# Nanobody design against a DUF3558 domain-containing protein

The target is a DUF3558 domain-containing protein from Alloactinosynnema sp. L-07.

Target sequence: MWRSWAWSVLFLVASCSSTVTATPIPSTPIVETAGPGIYRVPDDRPMLCDTISYAALKDLQGEPNGKPEITKTGSDPATVSGVRCAQQLDGGLISTHISFWTKVETARSQYDHHRDDVDKEEGKMTERPGIGTQAYALEHKLGGPTSPILQMQVQDSNAFLKLRLITDKPTEYTPDEINALFDAMGAFAKDVLAELPKA

Starting nanobody, numbered sequentially along the chain: QVQLQESGGGLVQAGGSLRLSCAASGIFGSTDFLAWYRQTPGKQRERIAIIRPGGKARYVDSVKGRFTISRDDAKNTMYLQMNSLIPEDTAVYYCNLIHENTDGVGEFWGRGTQVTVSS

Structure prediction before any mutation:
Amino acid sequence: MWRSWAWSVLFLVASCSSTVTATPIPSTPIVETAGPGIYRVPDDRPMLCDTISYAALKDLQGEPNGKPEITKTGSDPATVSGVRCAQQLDGGLISTHISFWTKVETARSQYDHHRDDVDKEEGKMTERPGIGTQAYALEHKLGGPTSPILQMQVQDSNAFLKLRLITDKPTEYTPDEINALFDAMGAFAKDVLAELPKA
Amino acid sequence: QVQLQESGGGLVQAGGSLRLSCAASGIFGSTDFLAWYRQTPGKQRERIAIIRPGGKARYVDSVKGRFTISRDDAKNTMYLQMNSLIPEDTAVYYCNLIHENTDGVGEFWGRGTQVTVSS
């Protein structure tokens, strides 16, 4: 059935399945674009919420208040497993959704689809290099001047992070203050990735 | 979907008090932000008070010290106690809910209740 395969291959040719015939993965990959990735799904996903440090958000959002709300995600562990940690801070709510994909390519594809399909989370998107393999920041359209809703999505290897910060204050946020919040969210994302279990 | 309905508006003399209620058709979540907005004709809605889970509240300066927002999660109801009312408080008052979960963010509004403060 080689012929039908070649068809789907137009790969452009981004032909995914026909070209790399089982070459061994390098023993020390610098950039991983396929395979199971470097992050391991922990046996107890809810415990990830207890490992998150909020130090990167402290200067702008203050201290965590109480325990996070924890939601397990991912209905098919053969594809994805995850957890959402929603933590109240002095200045707002930070929601951290950590997804572990079984394949790096799938994590990247999910990132690309979310980035390309902003209809659900319409707003101004800005790419943020230097956070994982790729990241972008988004001001959600439902946010307002005194209660912005800020999102950041990060793909790194087989992990996909979705961060959402909902803040409030009695006065309007300036553009510089919004950018400072995104910078803090970027540092927070790096801290989260650094503590994820590795294979 | 959450439906919100305000009540408790009306006509009151300056210096008086009113208590607004906002009843929800569903349970307030532990990540829900609840707020009161008001709008005078020809102006944009302004948020005047917001309350998060655990009862932390914030106010704009024009109402701080006179208005108190509260929530009763057992009754799925939010309140605005309005004291020392002045004619400038005359507006339509709206309750608002922002809710966040794994599916995204939702926003819900009540229909509004008129408050009129006579001099």

All structures and binding effects described here are computed predictions, not measurements.

## Step 1

R52M/K56M/R58S/E100Y is predicted to bind far more weakly than the starting nanobody. The swaps remove Arg52's hydrogen bonds around target Gln88 and the side chains forming salt bridges to target Asp90, Asp168, Arg84 and Arg164. Lost charge pairing is a likely cause, although the variant cannot be placed reliably.

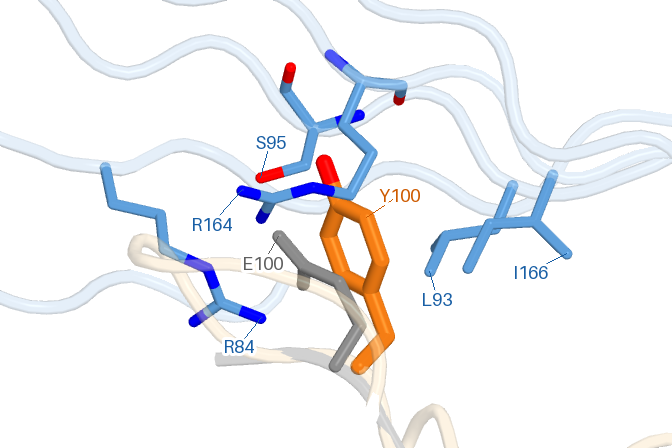
E100Y laid onto the earlier pose near target Arg84 and Arg164, with the old side chain gray, the new orange and target residues blue. Here and below, any dashes link polar atoms that lie close in one sampled model; the discussion ignores those that don't recur across predictions.

## Step 2

With T31N/P53K/R58K, predicted binding is stronger than at the start. Asn31 keeps threonine's contact with target Leu93 and adds hydrogen bonds to target Glu69 and Gln88. Lys58 retains the salt bridge to target Asp168 and reaches the target's Asp90 backbone, while Lys53 loses proline's contact with Gln88. The added hydrogen bonds may explain the gain, and all three swaps carry forward.

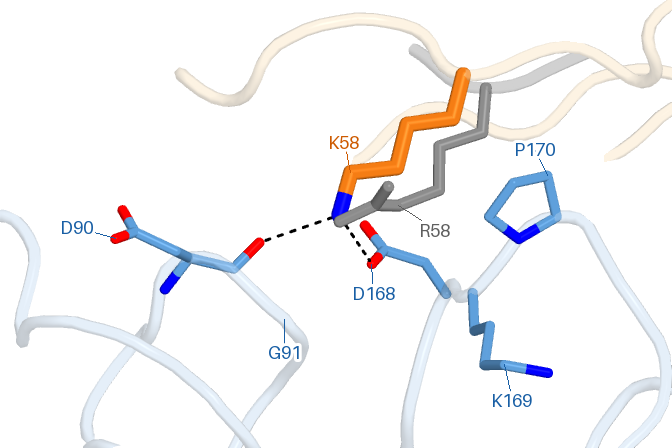
R58K beside target Asp90, Asp168 and Lys169.

## Step 3

K58V/E100D/G104N leaves predicted binding about level with the best design so far. Though shorter than glutamate, Asp100 still pairs with target Arg84 and Arg164. Val58 trades lysine's polar bonds for packing against target Lys169 and Pro170, and Asn104 adds a backbone hydrogen bond to Arg164. Gains and losses may cancel, and the swaps are not kept.

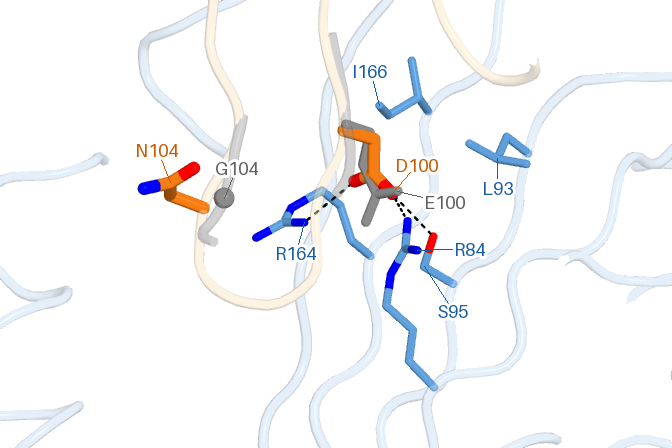
E100D and G104N near target Arg84, Ser95 and Arg164.

## Step 4

E100Y/N101S/V105I/G106A makes predicted binding much weaker. Tyr100 preserves the hydrogen bond to target Ser95 but, being neutral, forfeits both salt bridges. Ser101 also loses a backbone hydrogen bond to target Arg164. These losses apparently outweigh Ile105's added contact with target Ile166.

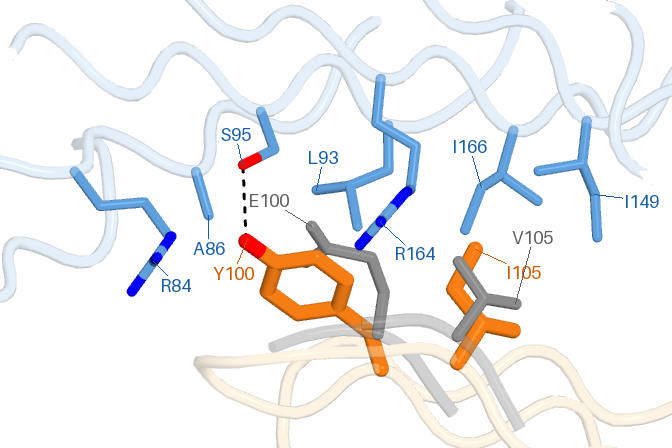
E100Y and V105I among target Arg84, Ile149, Arg164 and Ile166.

## Step 5

For E100D/N101S/T102P/G106E, predicted binding is essentially unchanged, and nothing carries forward. Asp100 holds both target arginines, although Ser101 again loses its hydrogen bond and Pro102 leaves target Thr71. Since N101S is tolerated here, the missing acid looks the likelier problem in step 4.

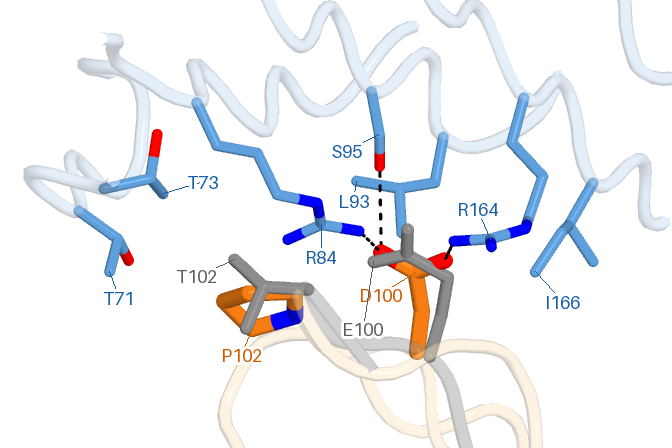
E100D and T102P near target Thr71, Arg84 and Arg164.

## Step 6

N31M/F33H/E100M/N101S is predicted to bind much more weakly. Met100 packs where glutamate did but cannot pair with the target arginines. Met31 loses asparagine's hydrogen bonds, and His33 touches only target Ile166, whereas phenylalanine also covers target Gly92, Leu93 and Asp168. Any of these losses could contribute.

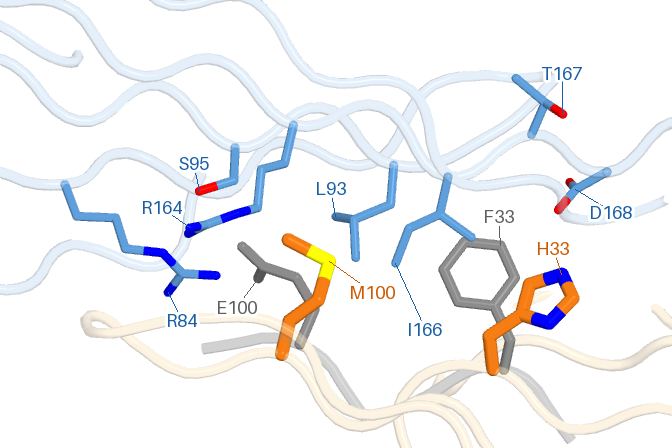
E100M and F33H with target Arg84, Leu93, Arg164 and Ile166.

## Step 7

After F33M/R52N/Y59I/E100Y, predicted binding is far weaker. No dependable model of the complex emerges, so the new contacts are unknown. Removing the binder's Phe33 ring, Arg52 network and Glu100 charge together probably leaves too little to anchor it.

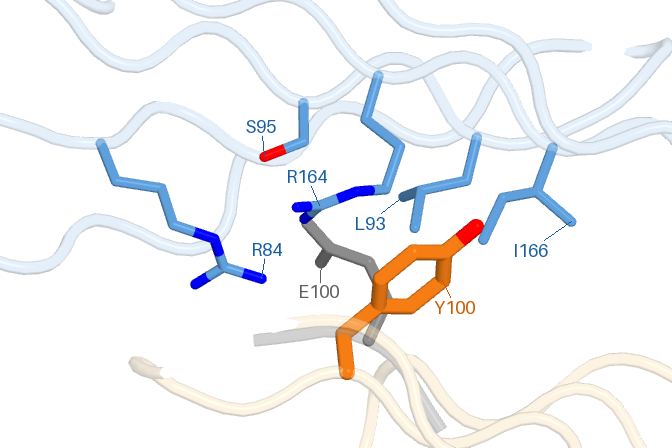
E100Y superimposed on the earlier pose, beside target Arg84, Ser95 and Arg164.

## Step 8

F33M/E100L/V105I/E107G gives much weaker predicted binding. Leu100 rests against target Arg164 and Ile166 without glutamate's salt bridges or hydrogen bond, and Met33 retains only Ile166 of the ring's partners. Binder Asn31 and Arg52 also lose their bonds to target Gln88. Hydrophobic contact seems a poor substitute for these polar interactions.

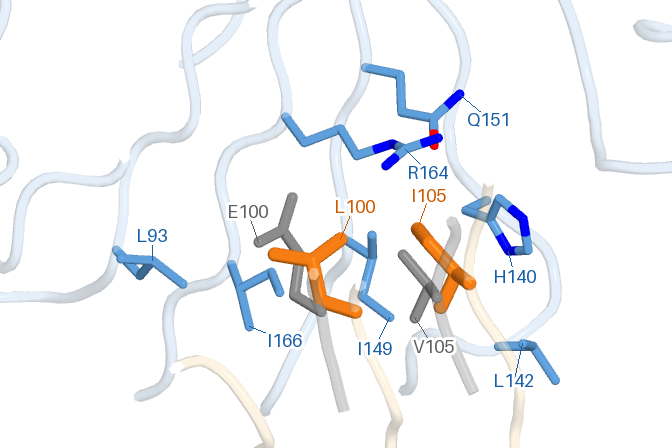
E100L and V105I near target Leu142, Ile149, Arg164 and Ile166.

## Step 9

The F33V/E100D/T102P/G104R variant is predicted to bind far more weakly. Asp100 preserves both salt bridges, but the small Val33 hardly reaches target Ile166, and binder Arg52 and Lys58 each lose a hydrogen bond to the target backbone. The missing ring may both fill space and support its polar neighbours.

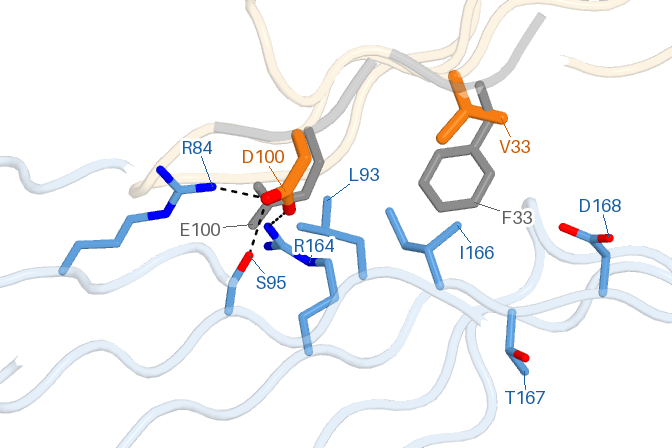
E100D and F33V with target Arg84, Leu93, Arg164 and Ile166.

## Step 10

With F33V/I98V/V105L, predicted binding is much weaker. Leu105 keeps valine's partners and adds target His140, while Val98, like isoleucine, only grazes the target. Val33 again gives up the ring's broad packing, making it the main suspect, though binder Asn101 also loses its bond to target Arg164.

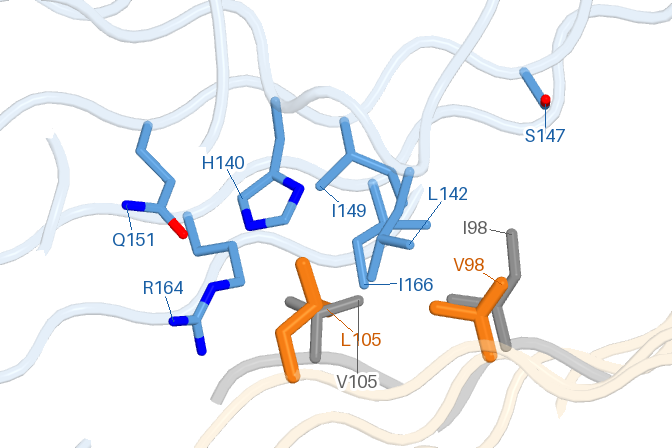
V105L and I98V near target His140, Leu142, Ile149 and Ile166.

## Step 11

F33V/T102P/G104R is predicted to bind far more weakly. This repeats step 9 with binder Glu100 intact, so the drop does not depend on shortening the acid. Pro102 still meets target Arg84 and Arg104 makes little contact, again suggesting that the packing lost at Val33 matters most.

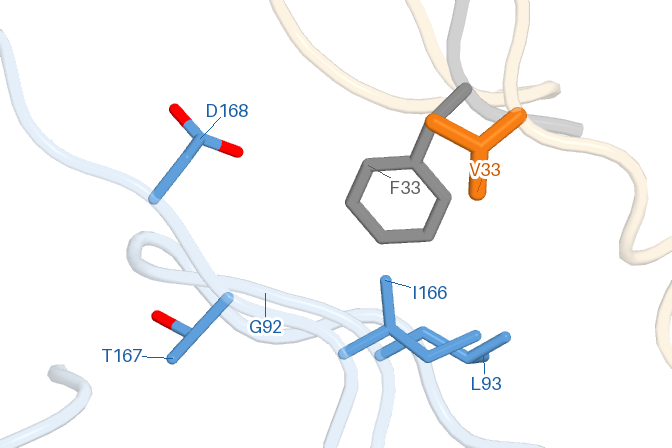
F33V facing target Gly92, Leu93, Ile166 and Asp168.

## Step 12

I50F/Y59E/V105N/G106A leads to far weaker predicted binding. A bulky ring replaces Ile50 beside target Asp168, and a polar amide replaces Val105, which lies against target Leu142 and Ile149. Crowding and lost hydrophobic contact are plausible, but the variant's position is too uncertain to tell.

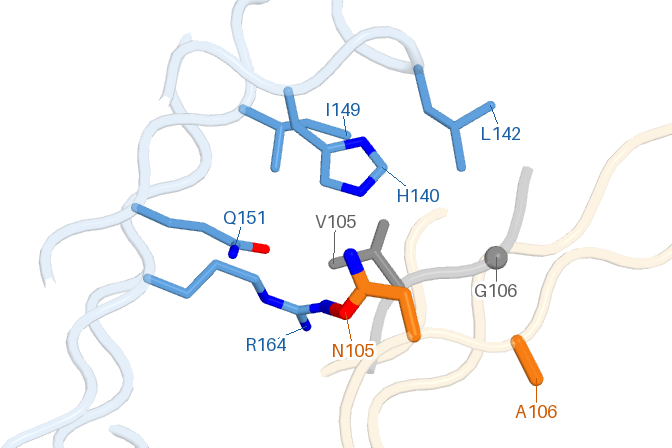
V105N and G106A with target Leu142, Ile149 and Arg164.

## Step 13

For S30G/I50N/R52K, predicted binding is much weaker. Lys52 still bonds to target Gln88 and Leu89 but loses arginine's hydrogen bonds to the target backbone at Asp90 and Gly92, and its salt bridge to target Asp168. A single amine probably cannot span as many partners as a guanidinium group. Gly30 also loses serine's bond to target Glu69, while Asn50 gains one to Asp168.

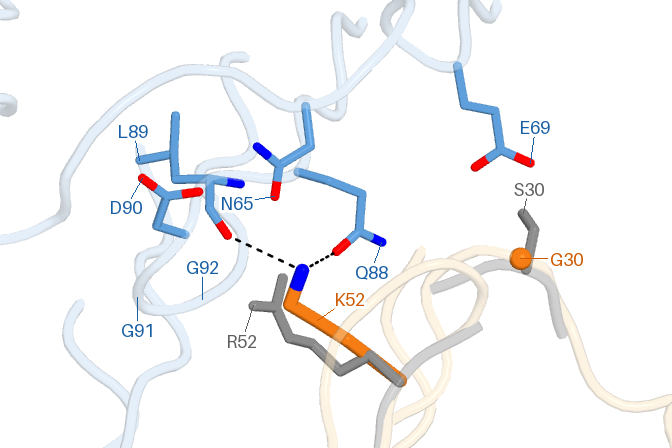
R52K and S30G near target Glu69, Gln88, Asp90 and Gly92.

## Step 14

N31D/I50R/N101K/G104F is predicted to bind much more weakly. Without a trustworthy pose, only the old contacts offer clues. Asp31 would put an acid beside target Glu69, and Lys101 a positive charge near target Arg164, so repulsion is possible at both sites.

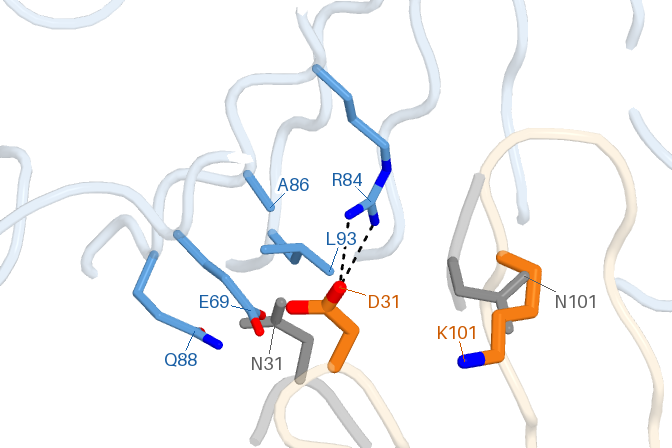
N31D and N101K with target Glu69, Arg84 and Gln88.

## Step 15

F33V/T102I/G106K makes predicted binding weaker, though less severely than the earlier F33V combinations. Val33 again loses the ring's packing. Ile102 now lies against target Thr73 and His97 as well as Arg84, perhaps compensating in part, while Lys106 scarcely meets the target.

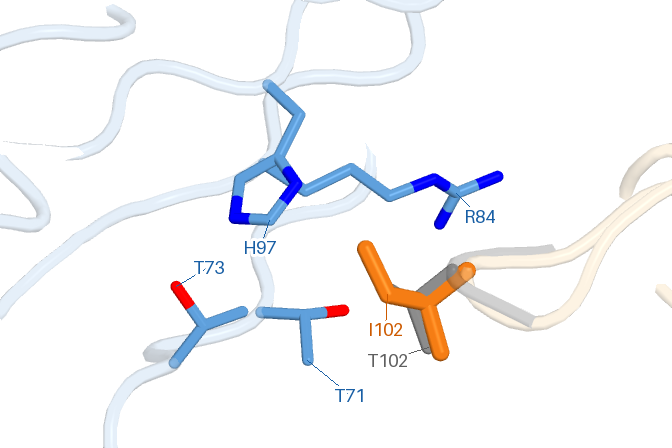
T102I among target Thr71, Thr73, Arg84 and His97.

## Step 16

G55L/H99R/E100D/N101T is predicted to bind more tightly than the best design so far. Leu55 reaches target Asn65 and Gln88, where glycine has no lasting contact. Asp100 keeps both salt bridges and adds a backbone hydrogen bond to target Arg84, Thr101 preserves the bond to target Arg164, and Arg99 finds no steady partner. Leucine's new packing is a plausible source of the gain, but no variant isolates it. All four swaps carry forward.

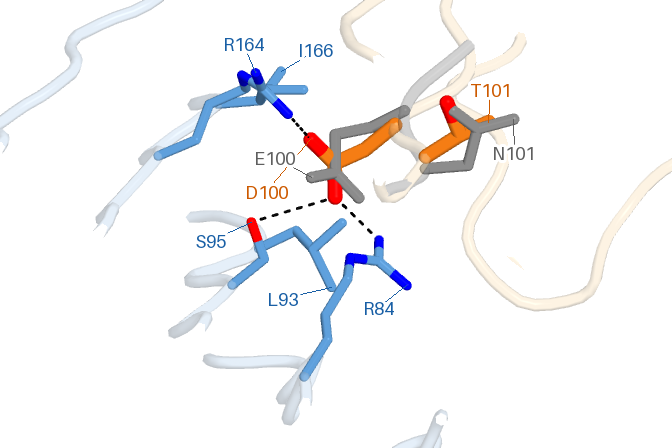
E100D and N101T beside target Arg84, Ser95 and Arg164.

## Step 17

N31L/T102P/G104R leaves predicted binding about the same as in step 16 and is not adopted. Leu31 replaces hydrogen bonds to target Glu69 and Gln88 with packing, Pro102 contacts target Arg84, and Arg104 stays peripheral. Tolerance of T102P/G104R here, albeit in a different background, further implicates F33V in steps 9 and 11.

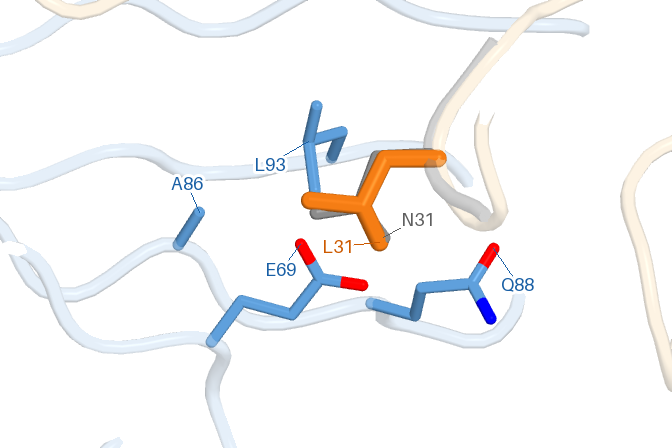
N31L near target Glu69, Gln88 and Leu93.

## The final design and what the predictions favor

The best design overall comes from step 16. It carries T31N/P53K/G55L/R58K/H99R/E100D/N101T, has a confidently modelled interface and is predicted to bind far more tightly than the starting nanobody.

Final sequence: QVQLQESGGGLVQAGGSLRLSCAASGIFGSNDFLAWYRQTPGKQRERIAIIRKGLKAKYVDSVKGRFTISRDDAKNTMYLQMNSLIPEDTAVYYCNLIRDTTDGVGEFWGRGTQVTVSS

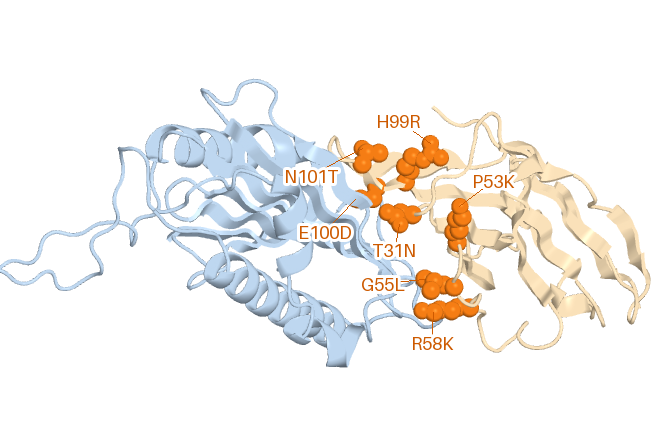
The final complex, with the target pale blue, the binder pale orange and side chains that differ from the start as orange spheres.

The predictions favor three anchors on the binder. Position 100 suits an acid, either aspartate or glutamate, paired with target Arg84 and Arg164. Position 33 suits phenylalanine, spanning target Leu93 and Ile166. Position 52 suits arginine, hydrogen bonding along the target from Gln88 to Gly92 and pairing with Asp168.

Around these, binder Asn31, Leu55 and Lys58 add contacts in the favored combinations, although positions 31, 58, 101, 102 and 104 tolerate some change. The predictions argue against a neutral residue at 100, replacing the phenyl ring at 33, or exchanging Arg52 even for lysine. Because every step combines several swaps, these preferences are inferred from patterns across the variants.